# Side-chain requirements of a minibinder for a bacterial FAS1 domain

The site on this bacterial FAS1 domain-containing protein posed a problem of mixed chemistry. Built largely from strands and loops, it placed small nonpolar side chains, prolines and glycines among polar and charged groups. A helical binder had to fit this uneven surface while compensating for the water it displaced from polar atoms.

Target sequence: MKKMLLCTTLLFTGVAFAGGGSSMPMGNTIAAIVSNDPNFSTLLAAVKAAGLVETLSSPGPFTVFAPTNAAFAKIPQADLNALLNDPAALKSVLLYHVVPGKVTASQVTGLTSATTVNGADLNISTSGGMVMINDATVTKADIMASNGVIHVIDTVLMP

Starting minibinder, 85 residues: SESEEERLLREEKNRRILREGKRRLRRFMRENPDADLQAFMRFMRRLIKYFRREEGEIADDFFPFFAIEMWRLFERLAEERAAAQ

The two are predicted to dock like this:
Amino acid sequence: MKKMLLCTTLLFTGVAFAGGGSSMPMGNTIAAIVSNDPNFSTLLAAVKAAGLVETLSSPGPFTVFAPTNAAFAKIPQADLNALLNDPAALKSVLLYHVVPGKVTASQVTGLTSATTVNGADLNISTSGGMVMINDATVTKADIMASNGVIHVIDTVLMP
Amino acid sequence: SESEEERLLREEKNRRILREGKRRLRRFMRENPDADLQAFMRFMRRLIKYFRREEGEIADDFFPFFAIEMWRLFERLAEERAAAQ
């Protein structure tokens, strides 16, 4: 079970858990949505390891292309472990998933590229009626947060 | 680790990069009255390339703030442009 039982990790679990029924946060930030959806548990772990929880809780607004656990599973395990143990590389990869501003699905379809907060560009296209971000397909769009918008993708974006 | 002097110089460079970025965006928006979101994204791509050539890399821990401030200015100028119609 766990060793993870490092008491400090319970503080983060306690925040999501204790999100305090009677004193729930007023806003539903991108960080909160990722924290509360088990399909993003790998993304949440990566965000914590890169030290980006505060950034994704800030006012933004941000557009986040959020890979699912299935998207992370496409990465060979040794490569994923190496990335998770290199905070600088992990931060660079995660910031490649973030675009400044609140860019809805309808706006995304009007773009051919978008500049990320990593400084590198994403290529945007359509294939078979689906929105593509580089090699990734957007599988669910326009999850609205208090500090931006989330678009769910099926593949991790690599700069 | 970074010394106090190195930190102050880095912060000064960050402020200068933000000022120059904003100045260039204001000029871009004046010269391109029909600039939309795609035009802004292309402008940002070119601006980042310019800074790499002329100023060196924008620091990784500053770039998210820089990008958001640039987007906020773009939205403000676009709103002011629309209101002036």
């Amino acid at each position: 079970m766990k060793k993870m039982l490092l008491c400090t990790t319970l503080l983060f679990t306690g925040v999501a858990f204790a999100g305090g029924g009677s004193s729930m946060p007023m806003g539903n930030t991108i960080a909160a949505i990722v924290s509360n959806d088990p399909n993003f548990s790998t993304l949440l772990a990566a965000v914590k390891a890169a030290g980006l929880v505060e950034t994704l809780s800030s006012p933004g607004p941000f557009t986040v292309f959020a890979p699912t656990n299935a998207a992370f599973a496409k990465i060979p395990q040794a490569d994923l472990n190496a990335l998770l143990n290199d905070p600088a590389a992990l931060k660079s990869v995660l910031l490649y998933h973030v675009v400044p501003g609140k860019v809805t699905a309808s706006q995304v379809t009007g773009l051919t590229s978008a500049t990320t907060v990593n400084g590198a560009d994403l290529n945007i296209s359509t294939s078979g009626g689906m929105v593509m971000i580089n090699d990734a397909t957007v599988t669910k769009a326009d999850i609205m947060a208090s500090n931006g918008v989330i678009h769910v993708i099926d593949t991790v974006l690599m700069p | 680790s970074e010394s106090e002097e190195e930190r102050l110089l880095r912060e000064e460079k960050n402020r200068r990069i933000l000022r120059e970025g904003k100045r260039r965006l204001r000029r871009f928006m004046r010269e391109n009255p029909d600039a939309d979101l795609q035009a802004f994204m292309r402008f940002m791509r070119r601006l980042i390339k310019y800074f790499r050539r002329e100023e060196g890399e924008i620091a990784d821990d500053f770039f998210p703030f820089f990008a958001i401030e640039m987007w906020r200015l773009f939205e403000r100028l676009a709103e002011e442009r629309a209101a002036a119609q």

All structures and binding outcomes described here were computational predictions, and none was measured. Each candidate carried one mutation of the running best and was ranked against it.

## Helix 2 and the loop leading into helix 3

When M44N was applied to the binder, predicted binding fell sharply. In helix 2, M44 had rested against target T115, whereas the asparagine variant could not be placed on the target with confidence. A shorter, polar side chain was plausibly a poor substitute in this nonpolar contact, although the uncertain structure left that an inference. Methionine was retained.

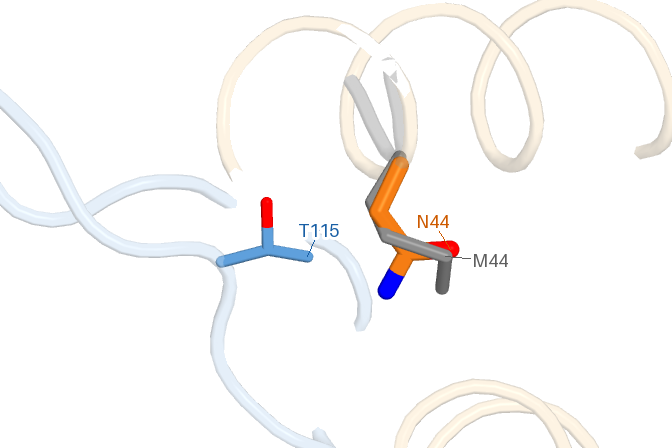
M44N beside target T115, with the variant laid onto the earlier design's pose, the old side chain in gray, the new one in orange and the target in blue. Dashes in these pictures mark polar contacts in a single prediction; the text follows the consensus of the predictions, so the two can differ.

Computed binding strength for the D60P candidate was higher than for the running best. Neither aspartate nor proline at this loop position made a persistent contact with the target, so contacts did not explain the gain. Proline restricts backbone rotation and may have helped to hold the loop in a suitable shape. D60P was carried forward.

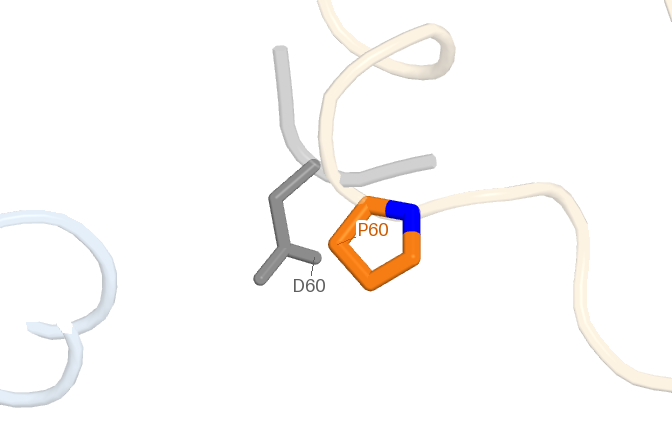
D60P in the binder, with no target residue close enough to be drawn.

## The length of helix 3

With F63S, the binder was predicted to bind about as tightly as before. The ring of F63 had lain against target V117, N118 and G119. Serine instead formed a hydrogen bond to the backbone of V117, and binder A67 gained contact with that same valine. These interactions may have offset the loss of the ring, but the running best kept phenylalanine.

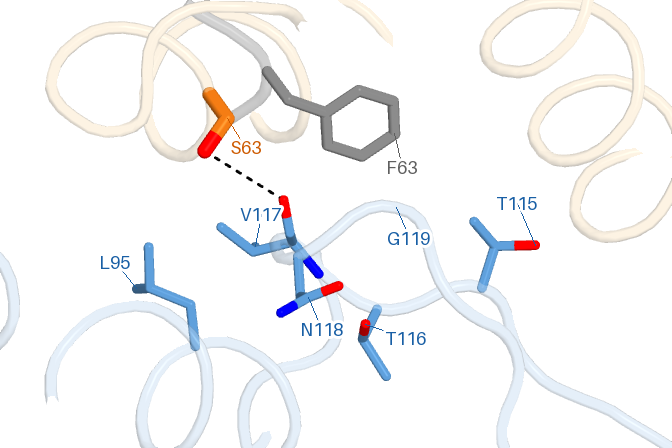
F63S with target L95, T115, T116, V117, N118 and G119.

When E75V was introduced, modelled binding dropped steeply. Binder E75 had no lasting contact with the target, yet the valine candidate yielded no reliable bound arrangement. Valine branches at its beta carbon and is less favorable in a helix than glutamate, so the cause may have lain within the binder. The mutation was set aside.

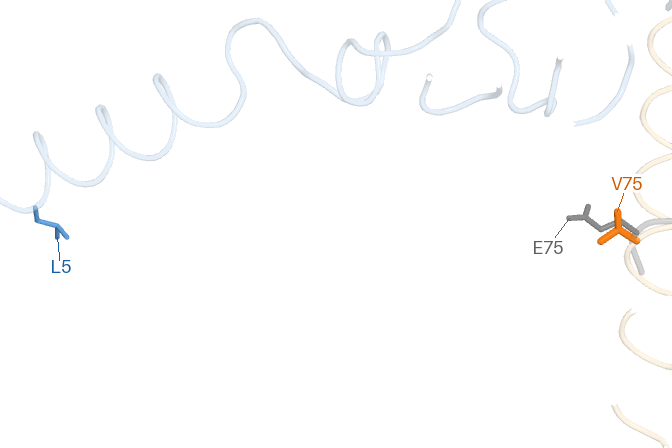
E75V with target L5.

Predicted binding strength for the E75T candidate was far lower than for the running best. Neither glutamate nor threonine engaged the target consistently, leaving the contacts uninformative. Threonine is polar, but like valine it is beta-branched and uncharged. Both results were therefore compatible with a weakened helix or a need for the negative charge, and E75 stayed.

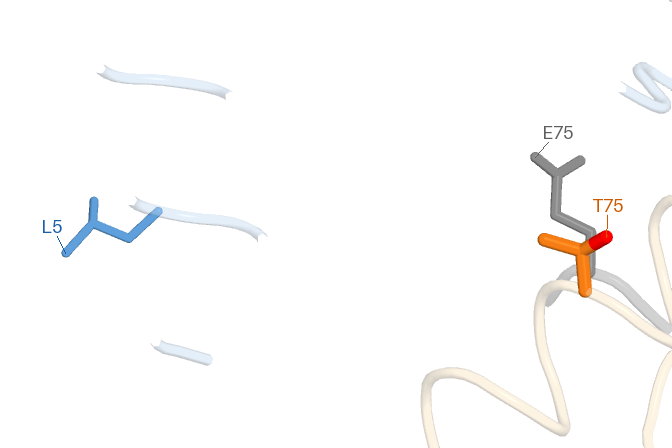
E75T with target L5.

With R72E, the binder was expected to hold the target much less tightly. R72 had formed a hydrogen bond to the backbone of target G60, in a loop, whereas glutamate only grazed that residue. Arginine can donate hydrogen bonds to a backbone carbonyl from the end of a long side chain. The shorter, negatively charged glutamate cannot, which probably contributed to the loss. It was not adopted.

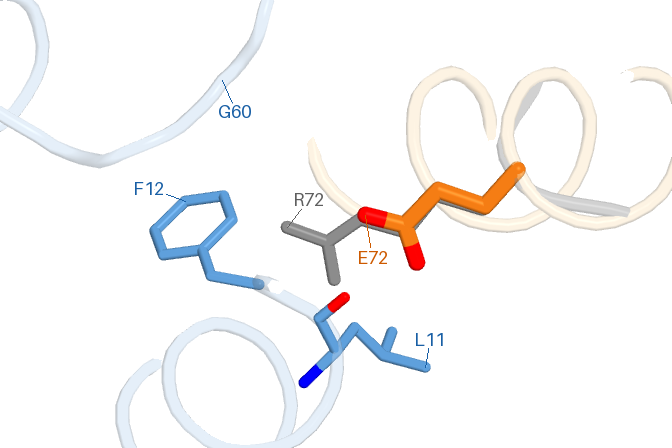
R72E with target L11, F12 and G60, the old binder laid onto the new pose.

When R72S was applied, computed binding went down by a wide margin. The bond to target G60 disappeared, and serine found no regular partner on the target. Since this mutation introduced no negative charge, charge reversal alone seemed insufficient to explain the position's sensitivity. Serine can donate a hydrogen bond but presumably lacked the reach, and arginine remained.

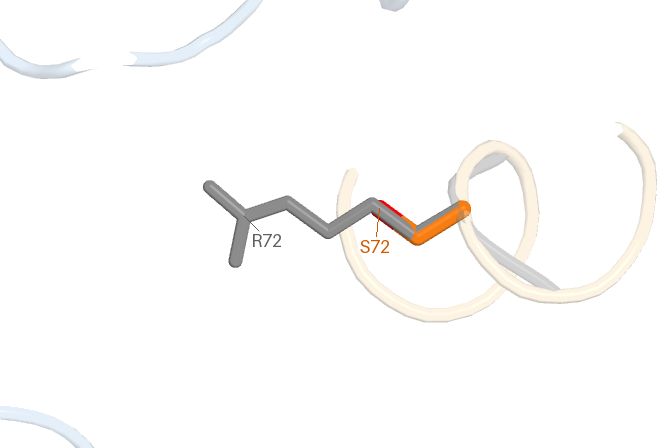
R72S with the old binder laid onto the new pose and no target residue near enough to be drawn.

Modelled binding strength for the R72Y candidate was far below that of the running best. No trustworthy placement emerged, so nothing could be said about what replaced the bond to target G60. Tyrosine is large and has a hydroxyl donor, but its ring is rigid and neutral. Together, the substitutions suggested a need for arginine's combination of reach, flexibility and positively charged donor groups. R72 was kept.

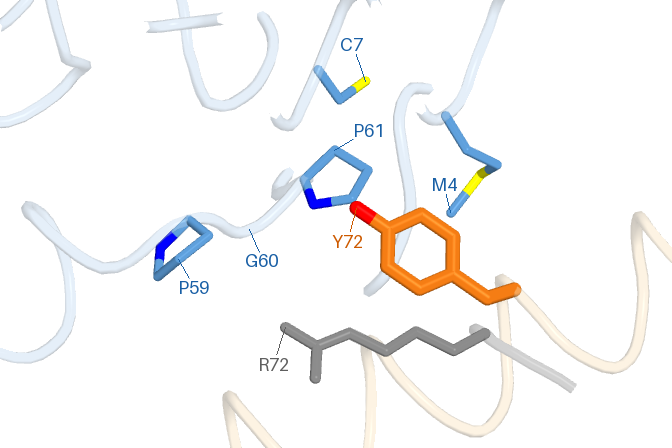
R72Y with target M4, C7, P59, G60 and P61.

## The nonpolar faces of helices 2 and 3

With L37M, the binder appeared in the prediction to bind about as tightly. Leucine in helix 2 had touched target V103, Q107 and L111, and methionine met the same residues. The two side chains are similar in volume and nonpolar character, which probably made them interchangeable here. Leucine stayed in the running best.

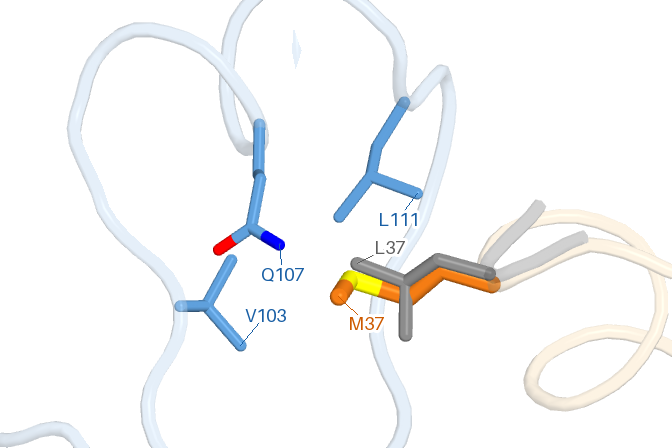
L37M with target V103, Q107 and L111.

When I68A was applied, predicted binding rose greatly. In helix 3, I68 had sat against target G60, F62 and P100. Alanine kept contact with G60 and F62, and the binder shifted on the target. Binder M41 now reached target V99, and binder P64 met target T55 and F62, while binder R45 lost a hydrogen bond to target S113.

The bulky, branched isoleucine may have propped the surfaces apart, so that reducing it to a methyl group let other residues settle. On that reading, giving up a local contact improved the fit of both helices. I68A joined D60P in the running best.

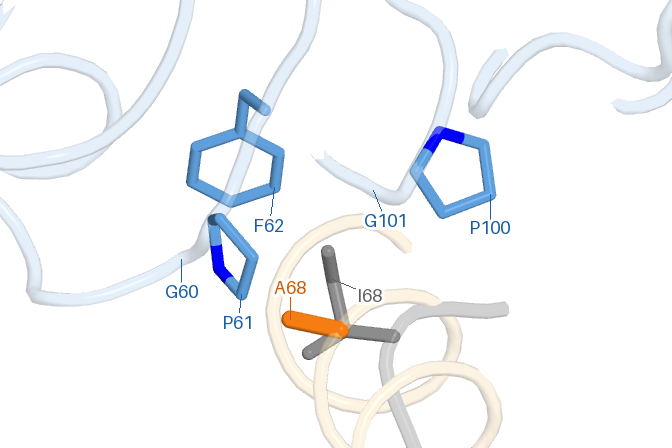
I68A with target G60, P61, F62, P100 and G101.

Computed binding strength for the M41Y candidate exceeded that of the running best. In helix 2, M41 had contacted target V99 and A114, and its backbone had formed a hydrogen bond to target T115. Tyrosine preserved these interactions, extended the packing to target P100, L111 and T115, and added a hydrogen bond to the backbone of P100.

Tyrosine seemed well matched to this mixed surface, offering a ring to cover nonpolar atoms and a hydroxyl to pair with the backbone. Their separate contributions were not resolved. M41Y was carried forward with D60P and I68A.

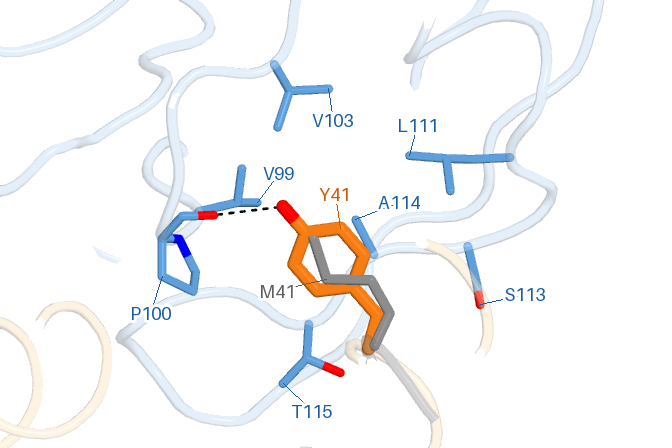
M41Y with target V99, P100, V103, L111, S113, A114 and T115.

With M44L, the binder was expected to bind roughly as tightly as the running best. Leucine maintained methionine's contact with target T115 and also reached target P100, without evident benefit. Set beside M44N, which had been made in the starting design, this suggested that nonpolar character mattered more here than exact shape. M44 was retained.

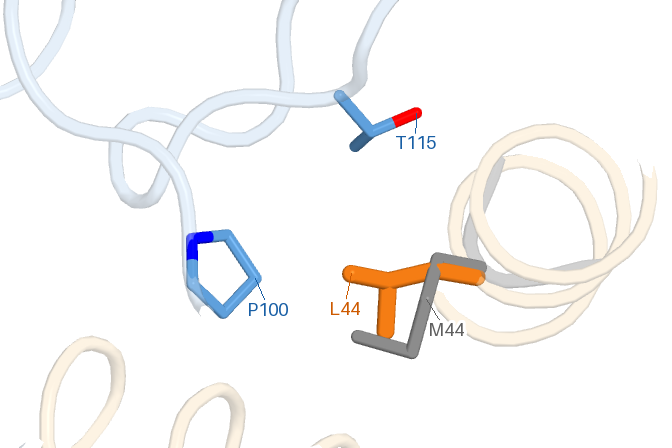
M44L with target P100 and T115.

## Charged contacts and the edges of the site

When R45K was introduced, modelled binding stayed essentially flat. Arginine in helix 2 had lain against target D121 and formed a salt bridge with it, and lysine did the same. A positive charge on a long, flexible side chain apparently served in either form. The running best kept arginine.

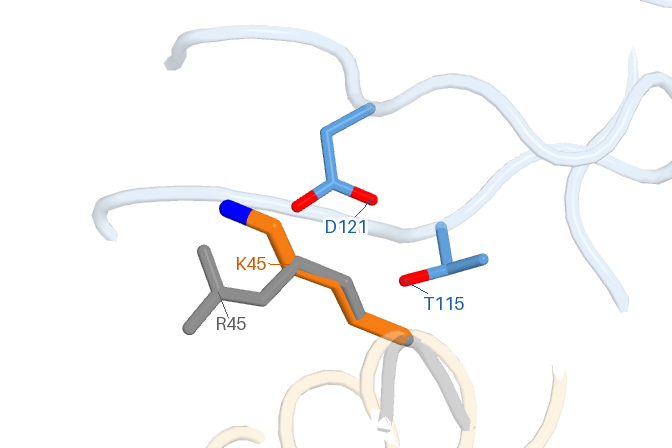
R45K with target T115 and D121.

Predicted binding strength for the D61N candidate was about level with the running best. In the binder's loop, D61 had formed a salt bridge with target K91, which asparagine replaced with a hydrogen bond. A neutral acceptor thus seemed adequate, perhaps because water weakens the attraction between exposed charges. Aspartate stayed.

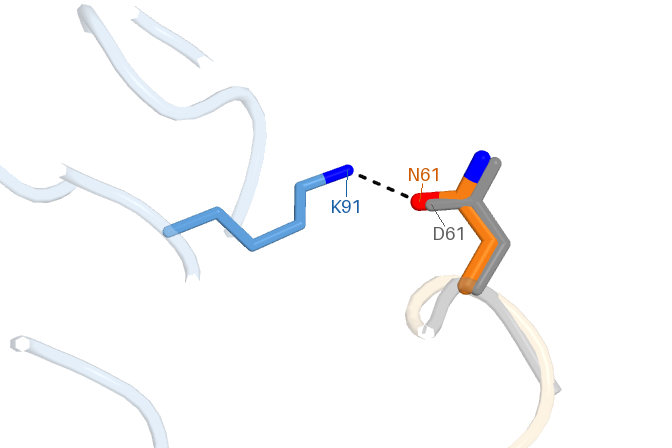
D61N with target K91.

With L37V, the binder was computed to bind about as tightly as before. Leucine had spanned target V103 and L111, whereas the shorter valine reached only L111. The contact with V103 therefore appeared to contribute little. The mutation was not carried forward.

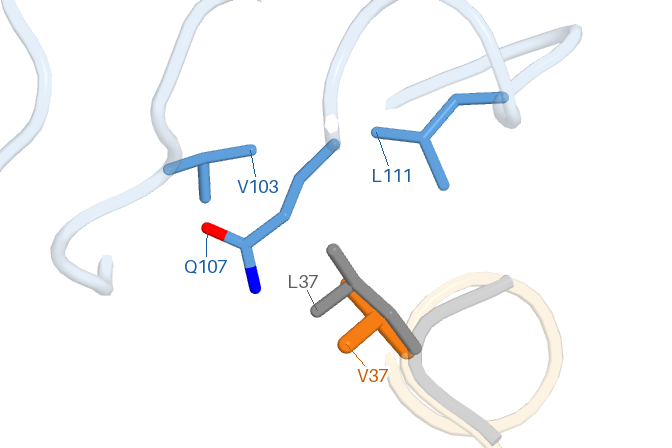
L37V with target V103, Q107 and L111.

## The interface as a whole

The best design of the series combined D60P, I68A and M41Y. Its predicted binding was far stronger than that of the starting design, and its interface was modelled with confidence.

Final sequence: SESEEERLLREEKNRRILREGKRRLRRFMRENPDADLQAFYRFMRRLIKYFRREEGEIAPDFFPFFAAEMWRLFERLAEERAAAQ

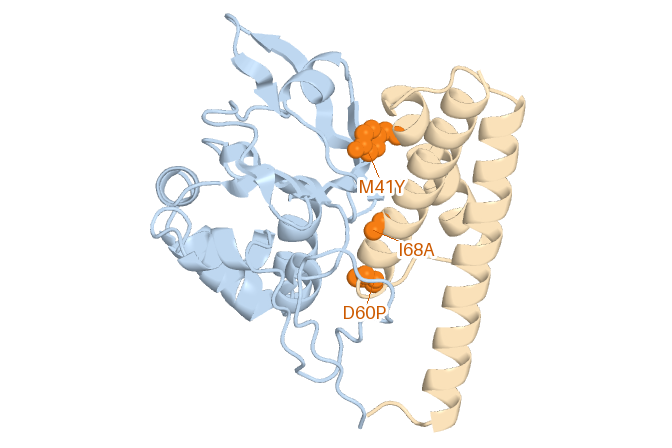
The whole final complex, with the target in pale blue, the binder in pale orange and the side chains changed by M41Y, D60P and I68A as orange spheres.

On helix 2, the predictions favored tyrosine at binder position 41, where it covered the patch around target V99 and A114 and bonded to the backbone of target P100. They also favored a nonpolar side chain at position 44, against target T115. Position 37 accepted leucine, methionine or valine, and position 45 accepted arginine or lysine opposite target D121. Binder Q38 formed hydrogen bonds with target T112 and S113 but was never varied.

On helix 3, the predictions favored a small side chain at position 68, facing target G60 and F62, and arginine at position 72 to reach the backbone of G60. Binder P64, A67 and W71 supplied further packing whose importance was untested, while position 63 tolerated phenylalanine or serine. In the preceding loop, aspartate or asparagine at position 61 served as a partner for target K91. Proline at position 60 and glutamate at position 75 were preferred even without persistent target contacts.

The predictions argued against a short polar residue such as asparagine at position 44, the bulk of isoleucine at 68, replacement of arginine at 72, and uncharged, beta-branched residues at 75.